How does a small protein grip a surface that mixes long, positively charged side chains with patches of greasy ones? Charges need partners, nonpolar groups favor being covered, and a binder has to arrange both on one fold. Here the target is a MucR family transcriptional regulator from Alphaproteobacteria, and the binder is a 94-residue miniprotein. All structures and effects on binding are computed estimates, untested by experiment.

Target sequence: MSEEAGRNENLITLTADIVAAHVTNNKVEVGDIPRLIGSVYDALASVGQPGKPEQQAPVPAVSIRASIKPDYIVCLEDGKKLKMLKRHLMTHYQMTPDQYRAKWGLPADYPMVAPNYAEQRRELAKKIGLGRQPTVRRGRGKRKKLSIAT

Starting binder: DFYMIKKIKIKISDDVKYVIYIFKDEETGLYDVDAQMFTKKDPKPKNNEDNLPIFPSKKKARKYAAFFIKEALKYGDDFKKTEEKAKELYKKNQ

Backbone model:
Amino acid sequence: MSEEAGRNENLITLTADIVAAHVTNNKVEVGDIPRLIGSVYDALASVGQPGKPEQQAPVPAVSIRASIKPDYIVCLEDGKKLKMLKRHLMTHYQMTPDQYRAKWGLPADYPMVAPNYAEQRRELAKKIGLGRQPTVRRGRGKRKKLSIAT
Amino acid sequence: DFYMIKKIKIKISDDVKYVIYIFKDEETGLYDVDAQMFTKKDPKPKNNEDNLPIFPSKKKARKYAAFFIKEALKYGDDFKKTEEKAKELYKKNQ
């Protein structure tokens, strides 16, 4: 806490000095001063962070295309392979699917359940008479057997 | 279409707690039970996320959750044993 407060005070002081010097030698509109202050402060704050990219975009654990596989989806937050991404986001990150898609720039139809697992769940529900079955037999590859805990 | 319908917190000891979720999948009508164990020594929870038990009704999911709680109180921080015994109790009480 005290180290953070002292560092912020130092950064504010250095920012003011740089801005004052710049304004003394350059024409700056009064309406632009807040933006100039923010830019100088952010630049100074980033100097002590080695290897930090200029972009502030988060870096995904794997590429977006590589994150979707037939039997699992790779969570871009942590690289974990999951059958059901929505549950993981909700319980570990308190994040909705819409928030996740927005954070990573994902399309609206980016899946929250691995394709083969979603099919296995639908087939299990049909077998026990829950929900309405879609089209039967789609010529899919082999999949792991899913059982219900009755 | 996939909702949390129940969250149950259990403190086993000062060092061990469980959080048990029950989810409803409205597309299929299935229920999932996700038990997560937290300890002071490991910031990541333990669960069996890839092999969560699935139930055809809310009643059955709640019954399994109750058995899990009973075994968690008995076996404490042994998540694997707790889950194994909860599944055994559930099967015996069909």

The binder presents three strands and neighboring loops to the target's helices around Arg87 and Arg121. Each round mutates the best design so far, the parent, and is compared with it.

Round one changes Phe2 to Arg, Glu27 to His and Asp32 to Gly. Phe2 rests on the target's Met84 and Lys86, Glu27 pairs with target Arg122, and Asp32 with target Arg87 and Arg121. The variant is far inferior by the score and cannot be placed reliably. Removing acids while adding a positive charge probably suits this basic surface poorly.

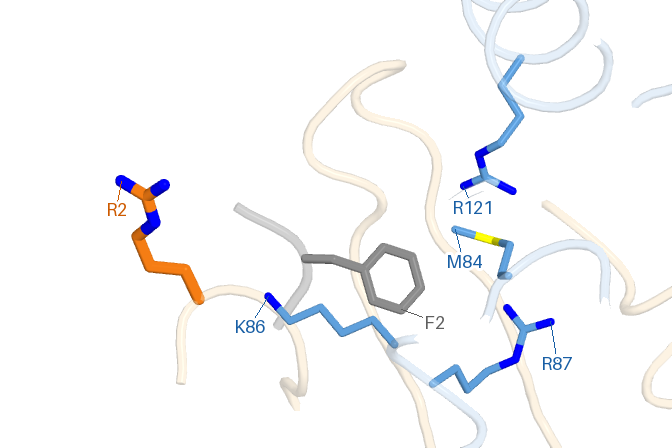
Phe2 to Arg, overlaid on the parent's pose near target Met84 and Lys86, with the old side chain gray, the new one orange and target residues blue. Each close-up shows one of several predicted models, with close polar atoms joined by dashes; only those that persist from model to model count as bonds in the text.

Round two takes Phe23 to Asn and Asp50 to Leu. Phe23, on the second strand, covers target Arg87, Met90 and Thr91, while loop residue Asp50 makes a backbone hydrogen bond to target Lys83. The pair is predicted to impair binding. Leu50 lies against target Leu82 and Lys83, but Asn23 only grazes Arg87, so lost nonpolar cover may be the cost.

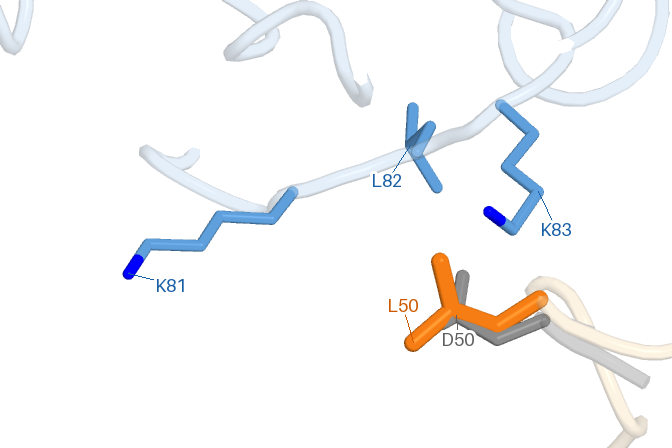
Asp50 to Leu, with target Lys81, Leu82 and Lys83.

Next come Gln36 to Met, Glu49 to Gln and Pro56 to Met. Gln36 hydrogen-bonds to target Thr91; Glu49 forms a salt bridge with target Lys80 and touches Leu82, Arg87 and His88; Pro56 brushes target Ile128 and Leu130. The result is inferior by the score, with no dependable pose. Neutralizing Glu49 is one plausible cause.

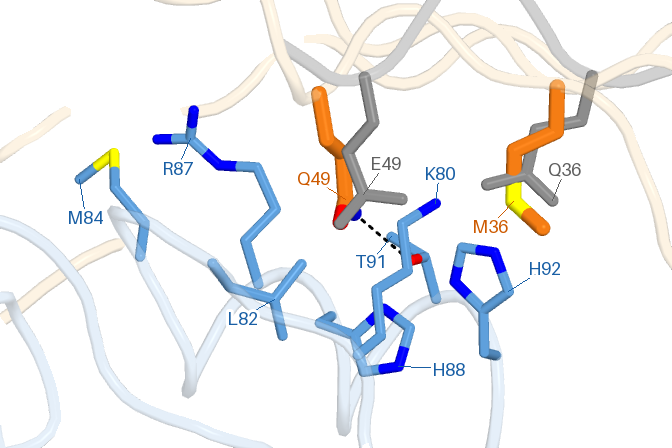
Glu49 to Gln and Gln36 to Met, with target Lys80, His88 and Thr91.

Round four changes only Asp32 to Gln, at the third-strand position that bridges target Arg87 and Arg121. Binding is predicted to suffer. Gln32 hydrogen-bonds to target Arg87 and Tyr117, but a neutral amide is probably a poor substitute for a carboxylate between arginines.

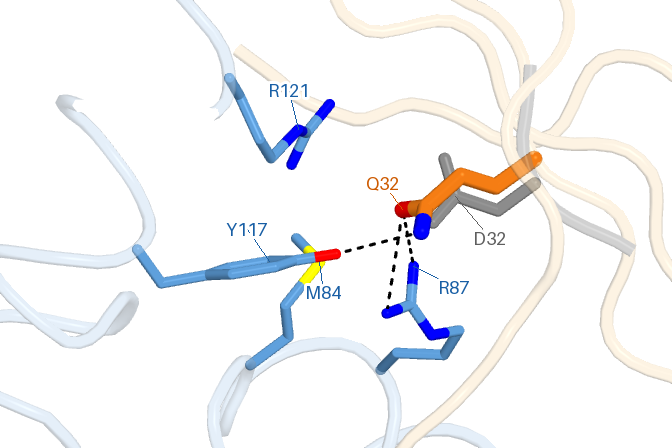
Asp32 to Gln, with target Arg87, Tyr117 and Arg121.

Round five takes Phe2 to Tyr on the first strand, where the ring meets target Met84 and Lys86. This is predicted to improve binding, and it becomes the parent. Tyr2 keeps those contacts and adds packing and a hydrogen bond with target Arg87. The hydroxyl likely supplies a polar partner without sacrificing the ring.

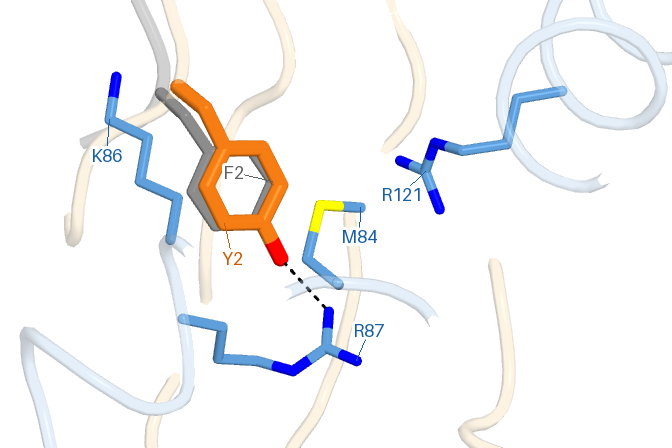
Phe2 to Tyr, with target Met84, Lys86 and Arg87.

Round six combines Ile54 to Phe, Pro56 to Gln and Gln94 to Thr. These loop residues touch the target's Leu124, Ile148 and Thr150, respectively. By the score, the combination is inferior. Phe54 still meets Leu124 and Gln56 reaches target Ile128 and Leu130, but Thr94 has no lasting contact. Binder Asp32 also loses its salt bridge to Arg87, which may contribute.

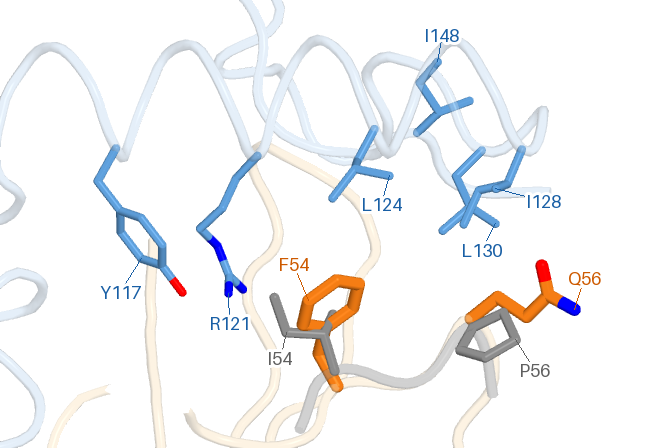
Ile54 to Phe and Pro56 to Gln, with target Leu124, Ile128, Leu130 and Ile148.

Round seven tries Asp50 to His, where the backbone bonds to target Lys83. The mutation is predicted to impair binding. His50 merely skims target Lys81 and Lys83, and binder Tyr2, Asp32 and Gln36 each lose a polar contact, suggesting a disturbance beyond the loop.

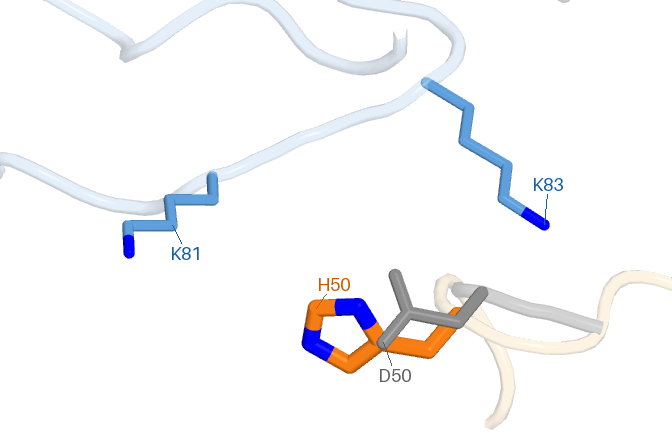
Asp50 to His, with target Lys81 and Lys83.

In round eight, Asn51 to Glu alters a loop residue with no stable target contact. The score is essentially unchanged, and the parent stays. Glu51 finds no steady partner either, which may explain the indifference.

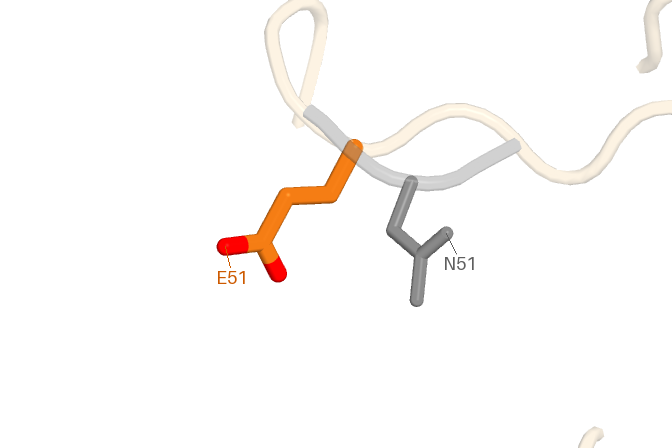
Asn51 to Glu, with no target residue near enough to draw.

Round nine pairs Asp32 to Glu with Gln36 to Arg, replacing the partner of target Arg87 and Arg121 and that of target Thr91. The variant is inferior by the score. Yet Glu32 keeps its salt bridges, and Arg36 hydrogen-bonds to target Thr91 and His92. The new contacts do not explain the drop, though binder Leu30 slips off Arg121 and Glu49 loses its bond to target His88.

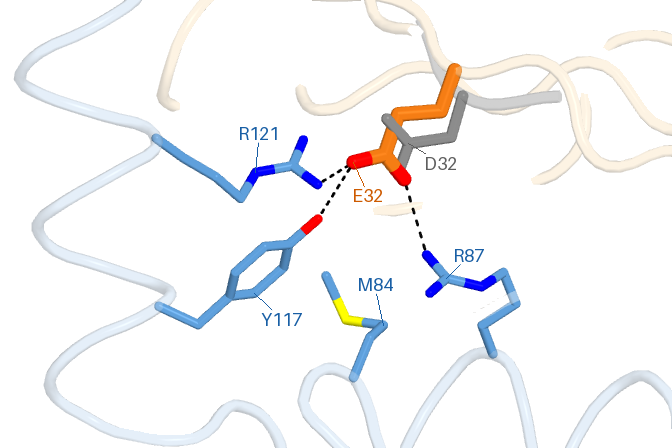
Asp32 to Glu, with target Arg87, Tyr117 and Arg121.

Round ten brings Gln36 to Leu together with Asn51 to Glu. Gln36 hydrogen-bonds to target Thr91, while Asn51 has no steady partner. This design is superior by the score, and both mutations carry forward. Leu36 nestles against target Thr91 and His92. Since Glu51 alone changed little and still lacks a partner, leucine probably deserves the credit, with nonpolar packing outweighing the lost hydrogen bond.

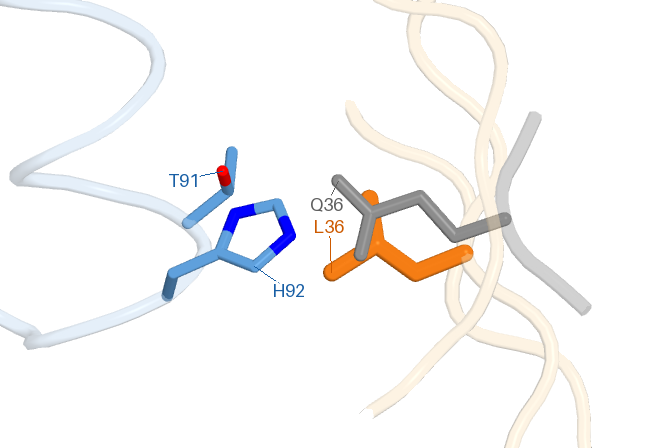
Gln36 to Leu, with target Thr91 and His92.

Round eleven makes Tyr2 to Phe, Phe23 to Leu and Leu36 to Gln. Tyr2 bonds to target Arg87, Phe23 covers target Arg87, Met90 and Thr91, and Leu36 sits on Thr91 and His92. The set is predicted to impair binding severely. Phe2 loses the Arg87 bond, Leu23 no longer reaches Thr91, and Gln36 resumes hydrogen bonding to it. Undoing two earlier gains likely explains much of the fall.

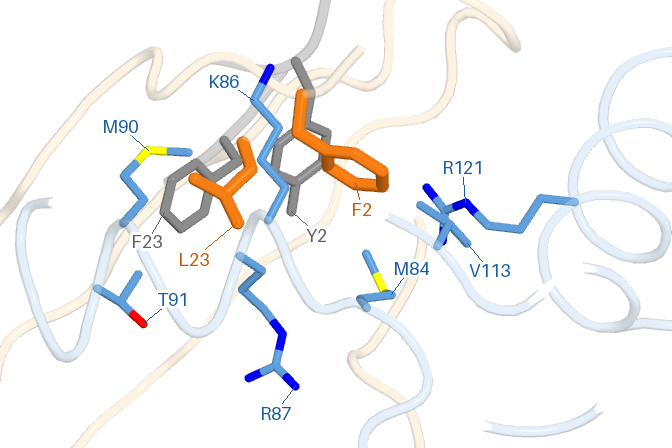
Tyr2 to Phe and Phe23 to Leu, with target Met84, Arg87, Met90 and Thr91.

Round twelve takes Met4 to Arg, at a first-strand position without a steady target contact. Predicted binding stays about level, so the parent is kept. Arg4 only brushes target Met90, apparently too lightly to matter.

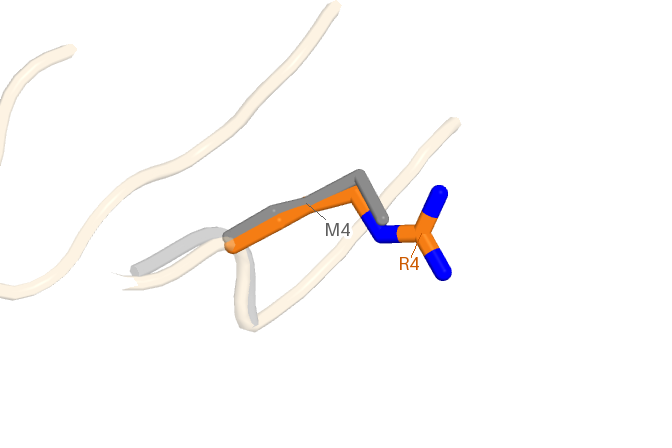
Met4 to Arg, with the parent overlaid on the new pose and no target residue near enough to draw.

Round thirteen combines Phe23 to Tyr, Thr28 to Asp and Asn47 to Tyr. Phe23 covers the target's Met90 patch, Thr28 lies against target Arg121, Arg122 and Ala125, and Asn47 grazes target Lys80 and His92. The score rates this far inferior. No reliable pose emerges, leaving the cause unclear, but adding an acid beside arginines evidently guarantees nothing.

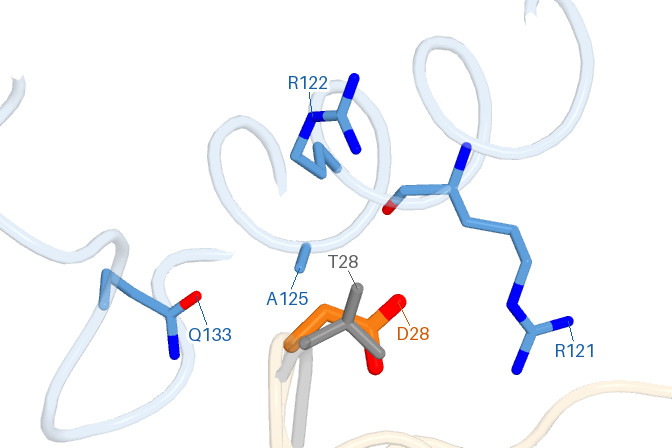
Thr28 to Asp, overlaid on the parent's pose near target Arg121, Arg122 and Ala125.

Round fourteen joins Met4 to Arg with Asp50 to His. Met4 has no steady partner, and Asp50's backbone bonds to target Lys83. The score hardly moves, and the parent stands. Arg4 skims target Met90, and His50 skims target Lys81 and Lys83. The penalty His50 carried earlier seems to depend on the surrounding sequence.

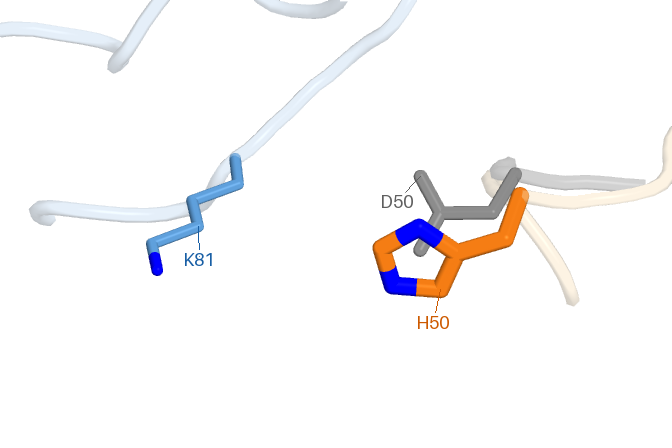
Asp50 to His, with the parent overlaid on the new pose near target Lys81.

Round fifteen makes Met4 to Arg, Asp14 to Glu and Phe23 to Met. Only Phe23 has steady contacts, with target Arg87, Met90 and Thr91. The trio is predicted to improve binding and becomes the parent. Met23 just grazes target Met84 and Arg87, while Arg4 now lies on Met90 and hydrogen-bonds to Thr91; Glu14 makes no lasting contact. Binder Asp1 gains a salt bridge to target Lys86, and Tyr2 bonds to the backbone of Lys86 and Arg87. Arg4 alone did little, so it may need room vacated by the ring, though neither Met23 nor Glu14 is tested separately.

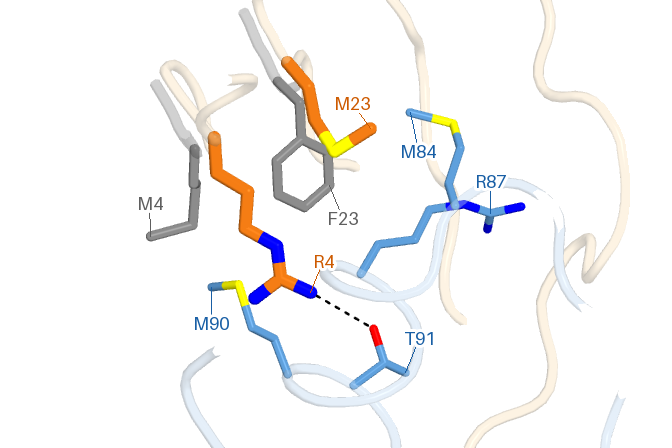
Phe23 to Met and Met4 to Arg, with target Met84, Arg87, Met90 and Thr91.

Round sixteen changes Leu52 to Phe, in a loop that leans on target Arg87. The variant is inferior by the score. Phe52 reaches target Met84 as well, but binder Asp1 and Tyr2 lose their polar links to target Lys86. The larger ring may nudge the first strand out of place.

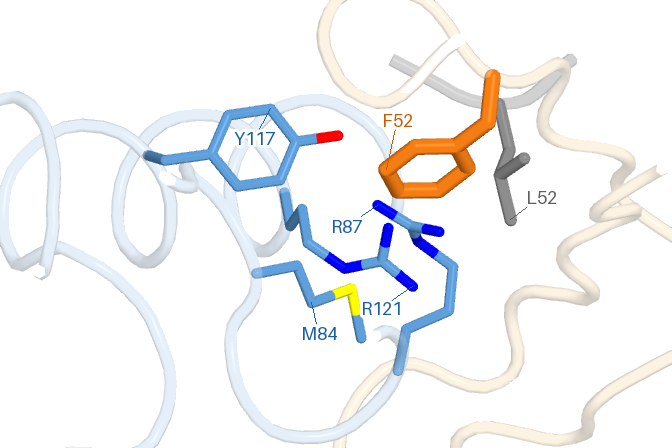
Leu52 to Phe, with target Met84 and Arg87.

The best design is therefore that of round fifteen, carrying Tyr2, Arg4, Glu14, Met23, Leu36 and Glu51. It is far superior to the start by the score, and its interface is modeled with confidence.

Final binder: DYYRIKKIKIKISEDVKYVIYIMKDEETGLYDVDALMFTKKDPKPKNNEDELPIFPSKKKARKYAAFFIKEALKYGDDFKKTEEKAKELYKKNQ

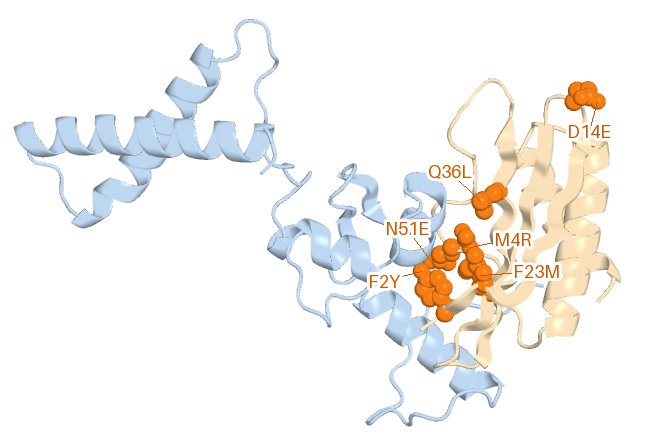
The final complex, with the target pale blue, the binder pale orange and side chains that differ from the start as orange spheres.

For this target, the predictions favor acids facing its basic residues. In the final model, binder Asp25 and Asp32 pair with Arg121, Asp34 with Arg87, Glu27 with Arg122, Glu49 with Lys80, Asp1 with Lys86, and Asp50 and Glu51 with Lys83. Among these, the case for Asp32 is clearest, and several are never varied.

Between the charges, the models favor a hydroxyl-bearing ring at binder position 2, against target Met84 and Lys86, and leucine at 36, against target Thr91. Binder Arg4 accompanied by Met23 suits the target's Met90 and Thr91, while binder Thr28, Leu30 and Ile54 cover the helix around target Arg121 and Leu124. The predictions argue against neutralizing Asp32, stripping several acids at once, or enlarging Leu52 to an aromatic ring, whose extra packing comes with lost bonds nearby.